# Designing a minibinder against a HigA family antidote protein

Our target is an addiction module antidote protein of the HigA family, from Pseudomonadota.

Target sequence: MMNGNPLLAGLPPVHPGAILREDILPGVDLPKTEVARRLGVSRQTLYDLLDQKQPVTPQMALRLGRLFGNSAEFWANLQRDFDLRTLEVSMAAELAAIEPVAA

Starting binder: GDEAQAAYRAMTPAEKKFVRALYIFDMGLKSAQSPEDRKSNHDLLMGVVKKILAKLEAAGKPETQERIALLKEMLAIMKANP

Modelled complex:
Amino acid sequence: MMNGNPLLAGLPPVHPGAILREDILPGVDLPKTEVARRLGVSRQTLYDLLDQKQPVTPQMALRLGRLFGNSAEFWANLQRDFDLRTLEVSMAAELAAIEPVAA
Amino acid sequence: GDEAQAAYRAMTPAEKKFVRALYIFDMGLKSAQSPEDRKSNHDLLMGVVKKILAKLEAAGKPETQERIALLKEMLAIMKANP
């Protein structure tokens, strides 16, 4: 069910922190410090995610899903897509050197 | 930032919202595991898409017409699949 979706083809990768900062938190009438408290994480942990300095770990995906009513899979899938598409760029030469197994 | 993020960072705020809306839509569909999760993701995306669409239509720029058409298609799909 992952990847190869034509809808996202050709789009740049998007860090889940951008979605949290720009699309979710503006619709929630809580200051960031209260969001961190309700998530059960430090303010710095939340700020690092919002600033795209830290990934959404599986643990954070569960916390975010619980607080905001999305599934943990929603957040985990966003992070996996970001990681894979980012690494495809940075590892392009490495990957090109790997010979596929013939069918 | 690396090269993969360079294109996103160079986008206008409206373009960034459009790209994020597509990711939200796609991941919401792939990750729905209950009627509650589906409704929550659906409502979130509906709000984002409607806001972006209203802004792009008000601006009326020719270069955004393809994105407007895509957003309208997304809204139609979402309304048909609540």

Nothing here is measured in a lab: every structure and every effect on binding is a computed prediction.

## The first helix

We begin with D2->K, reversing the charge of a binder residue that has no stable contact with the target. The binder with this edit is predicted to match the parent sequence. The lysine finds no partner either, which may explain why, and we keep D2.

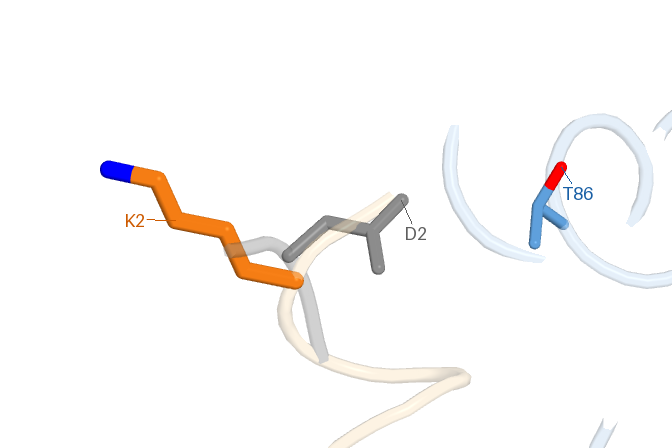
D2->K near target T86, with the old side chain gray, the new one orange and target residues blue. Each close-up shows one of several predicted models, with close polar atoms joined by dashes; some don't hold up in repeat predictions, and the text doesn't count them.

Next is A4->G, where the alanine rests against target P13, T86 and V89. Predicted affinity stays about the same. Glycine only grazes target P12 and P13, so the methyl group seems to contribute little. We keep A4.

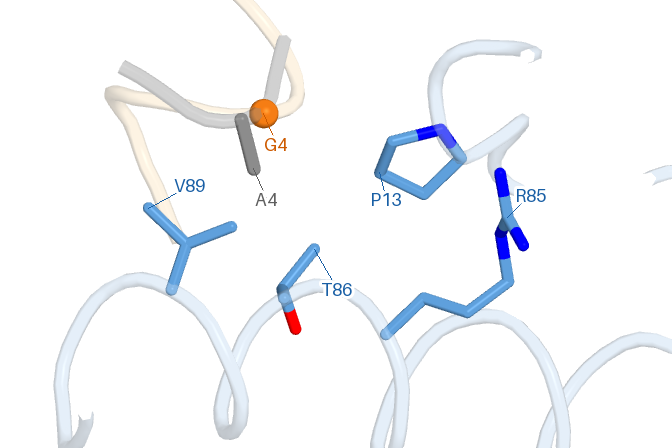
A4->G with target P13, R85, T86 and V89.

## The end of the second helix and its loop

Q33->A replaces a loop glutamine that hydrogen-bonds to target E73. Probably, the prediction says, this leaves the binder holding on just as tightly. Alanine makes no lasting contact, suggesting that the bond is dispensable, and the parent sequence stands.

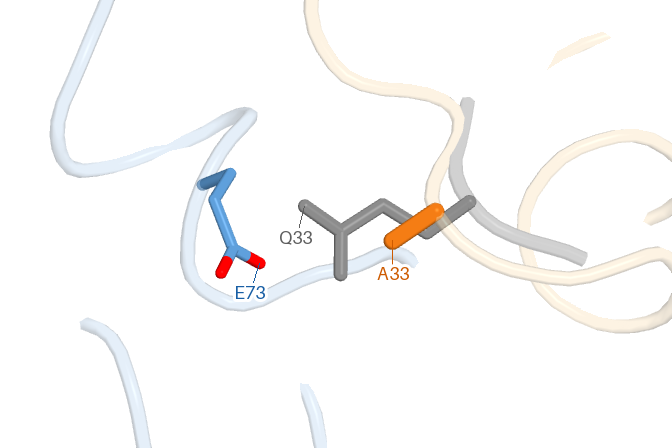
Q33->A with target E73.

Now take K30->P in the second helix, where the lysine brushes target M1, N3, N5 and N77. So edited, the binder is expected to bind less readily. Proline meets target M2, but binder S31 loses its backbone hydrogen bond to target S71 and its packing against target F74. Proline lacks an amide hydrogen and may distort this helical turn. We keep K30.

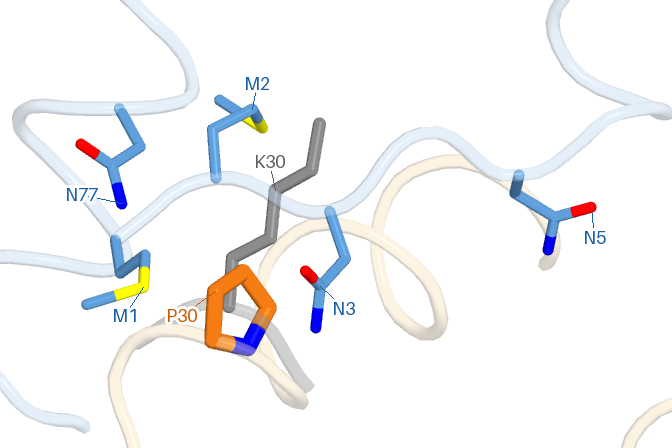
K30->P with target M1, M2, N3, N5 and N77.

## The third helix

V48->Y puts a large aromatic ring where valine only just reaches target D23. This binder is modelled as equal to the parent sequence. Tyrosine lies against target D23 and hydrogen-bonds to its backbone, while binder L44 loses target I24 and binder S31 loses its backbone bond to target S71. Gains and losses may cancel, and V48 stays.

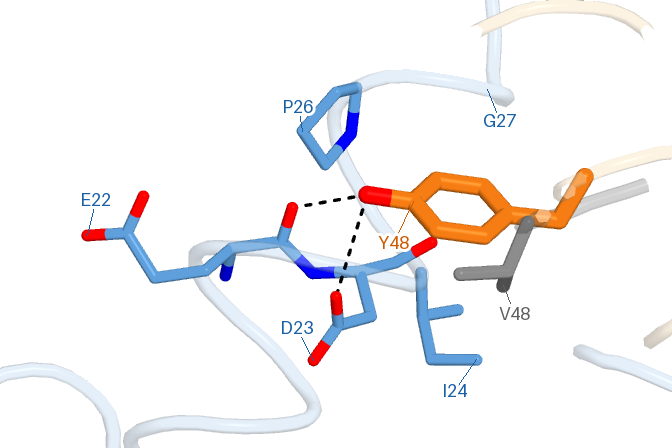
V48->Y with target D23, I24, P26 and G27, the old binder laid onto the new pose.

S40->G removes a serine that hydrogen-bonds to the backbone of target G69. Predicted affinity goes up. Glycine merely skims target G69 and N70, but binder S31 gains hydrogen bonds to target N77 and the F74 backbone, and binder N41 settles against target N70. Perhaps the smaller residue lets its neighbors seat better. We carry G40 forward.

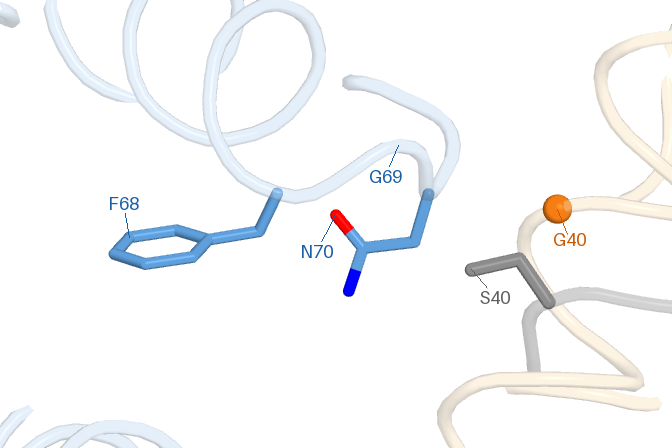
S40->G with target F68, G69 and N70.

## Across the first and second helices

On this new parent sequence we revisit A4->G, with the alanine still against target P13, T86 and V89. The edit probably leaves modelled binding as tight as it was. Glycine lightly touches target P13 and T86, and again the methyl group looks unimportant. A4 remains.

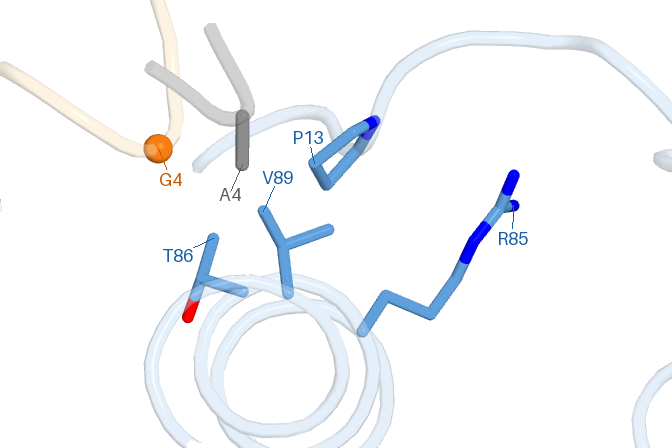
A4->G with target P13, R85, T86 and V89.

I24->K brings a charge into the second helix, where isoleucine nestles against target I19, D23 and F74. The binder is now predicted to bind far less readily. Lysine keeps those neighbors and even forms a salt bridge with target D23, while binder S31 loses its hydrogen bonds to target F74 and N77. Burying a charge beside hydrophobic residues likely costs more than the salt bridge repays. We keep isoleucine.

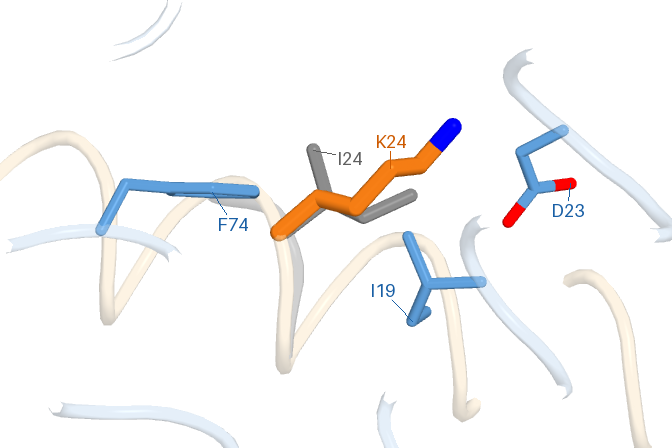
I24->K with target I19, D23 and F74.

Back in the first helix, Q5->I replaces a glutamine leaning on target F82. This design is predicted to be level with the parent sequence. Isoleucine touches target Q52 as well as F82, but binder Y8 and Y23 lose contacts with target P12. It looks like an even trade, and Q5 stays.

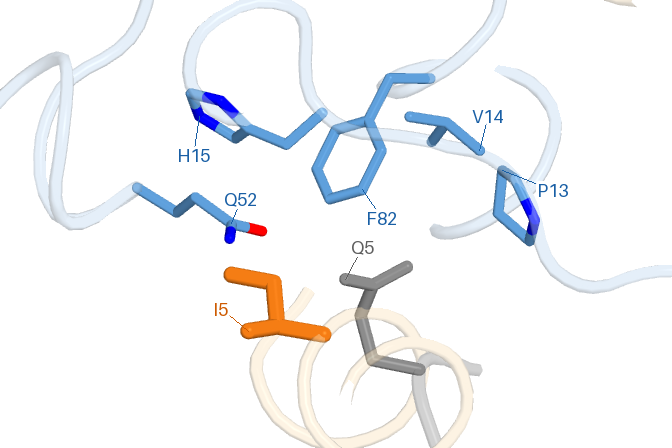
Q5->I with target P13, V14, H15, Q52 and F82.

## The fourth helix

T64->D adds a negative charge at a position with no persistent target contact. Computed affinity rises. The aspartate has no target partner either, although binder N41 trades packing for a hydrogen bond with target N70. The contacts don't really explain this gain. D64 joins the parent sequence.

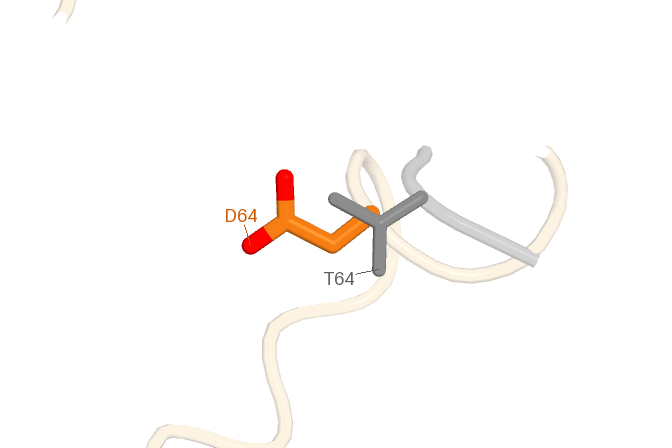
T64->D, with no target residue close enough to draw.

K79->E reverses a charge further along, at another residue that doesn't engage the target. Binding is expected to be just as tight. Glutamate makes no contact and nothing changes elsewhere at the interface, which fits that result. We keep K79.

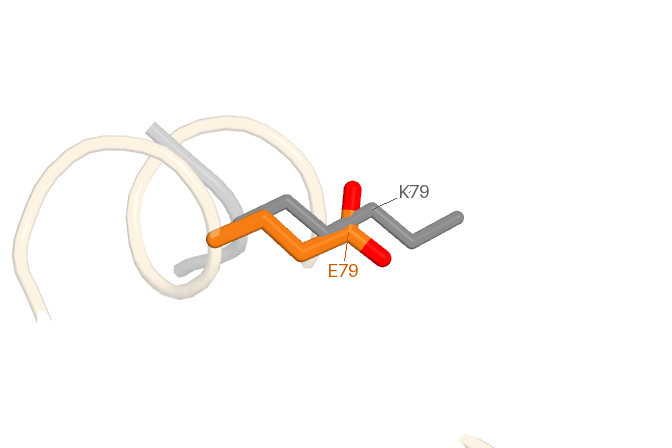
K79->E, with no target residue close enough to draw.

## The binding face of the second and third helices

Y23->F removes a hydroxyl group. The tyrosine sits against target L8, V14 and L78 and hydrogen-bonds to target R85 and the P12 backbone. With this edit, the binder is predicted to bind as before. Phenylalanine gives up those bonds but contacts target L8, L11, V14 and R85, so the ring seems to matter more than the hydroxyl. Y23 stays.

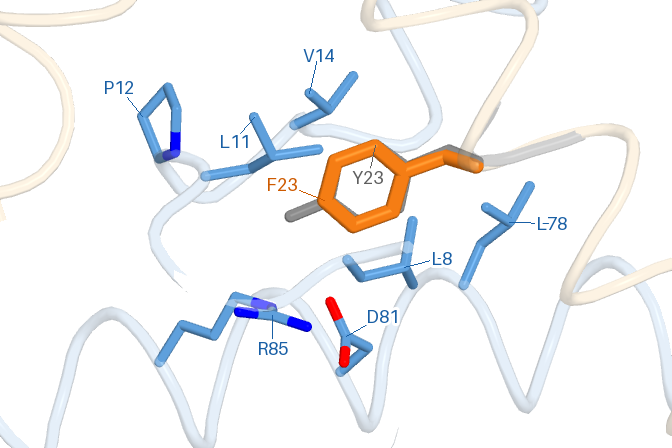
Y23->F with target L8, L11, P12, V14, L78 and R85.

V48->H changes a valine that, in the current parent sequence, rests on target D23. This binder is predicted to underperform by a wide margin. Histidine holds no stable contact, binder S31 loses its bond to target N77, and binder Q33 comes off target E73. Since tyrosine is tolerated here, albeit in an earlier parent sequence, size alone is an unlikely cause. The polar imidazole may simply pack poorly. We keep valine.

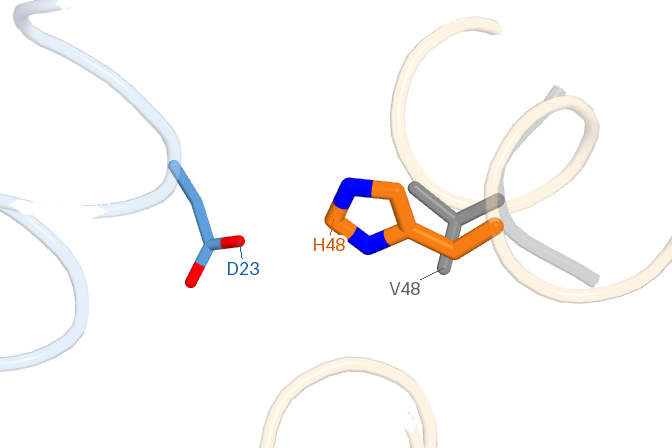
V48->H with target D23, the old binder laid onto the new pose.

E15->K flips a charge early in the second helix, where glutamate has no regular target partner. Predicted affinity climbs sharply. Lysine lies against target L7 and the pose shifts: binder A4 leaves target T86 and V89 for A9, binder Q5 leaves target F82, and binder Y8 gains target G10 and L11. The lysine forms no salt bridge with the target, so the benefit may come from its long hydrocarbon stem and the new seating. We carry K15 forward.

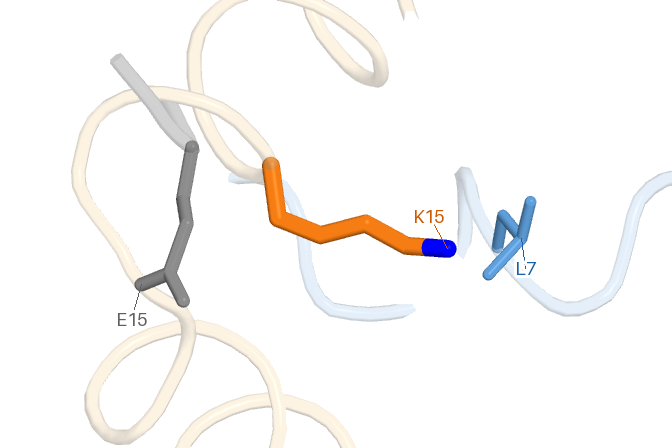
E15->K with target L7, the old binder laid onto the new pose.

L44->Y enlarges a third-helix leucine tucked against target I24, F68 and N70. By the prediction, this probably leaves the binder holding far less tightly. Tyrosine keeps target I24 and F68 but loses N70, and binder R20 loses its packing with target L11, V14 and D23. The ring may be too bulky, disturbing the fit of the neighboring helix. L44 stays.

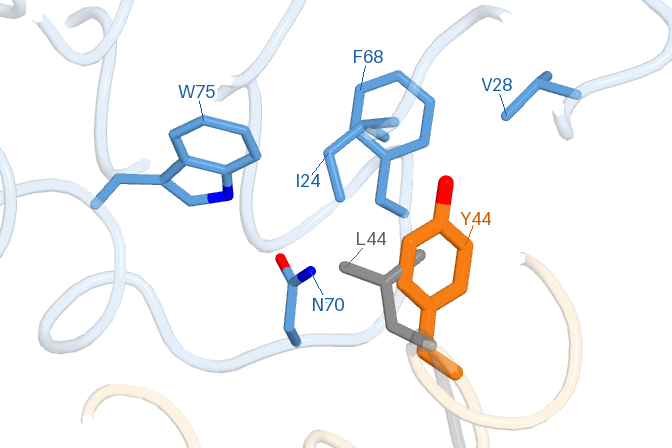
L44->Y with target I24, V28, F68, N70 and W75.

R20->V replaces a well-connected arginine in the second helix. It touches target L11, V14 and D23, hydrogen-bonds to the target's A18 backbone, and forms salt bridges with target E22 and D23. The edited binder is expected to bind about as readily as before. Valine hardly reaches target L11 and D23, but binder K17 takes over the salt bridges, which plausibly compensates. We keep R20.

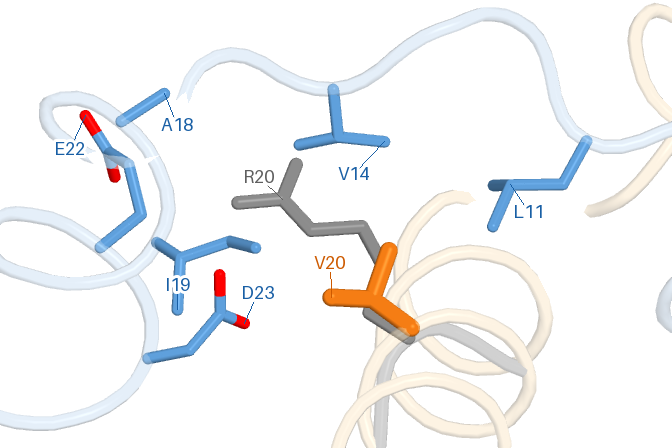
R20->V with target L11, V14, A18, E22 and D23.

## The whole interface

Our best design carries E15->K + S40->G + T64->D and is predicted to bind far better than the starting binder.

Its sequence: GDEAQAAYRAMTPAKKKFVRALYIFDMGLKSAQSPEDRKGNHDLLMGVVKKILAKLEAAGKPEDQERIALLKEMLAIMKANP

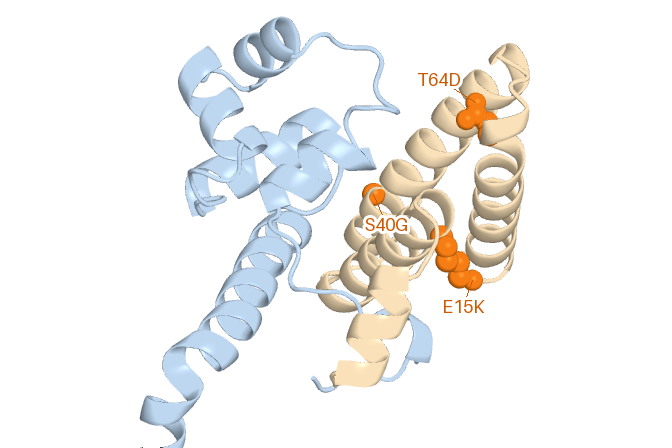
The final complex, with the target pale blue, the binder pale orange and the side chains that differ from the start as orange spheres.

So what does this target want? The predictions favor a largely hydrophobic second helix, with binder V19, L22, Y23, I24 and M27 covering target L7, L11, I19, F74 and L78. Either tyrosine or phenylalanine serves at binder position 23, and lysine is strongly preferred to glutamate at 15. Target E22 and D23 pair with a positive side chain, which binder R20 or K17 can supply.

Along the binder's third helix, the predictions favor glycine at 40, leucine at 44 and a side chain that stays packed at 48. Binder S31 and N41 supply hydrogen bonds, and binder K51 and K55 pair with target D29. Aspartate at binder position 64 helps for reasons we can't see.

They disfavor proline at binder position 30, lysine at 24, tyrosine at 44 and histidine at 48. In these models, preserving the fit of the hydrophobic face appears to count for more than any single hydrogen bond or salt bridge.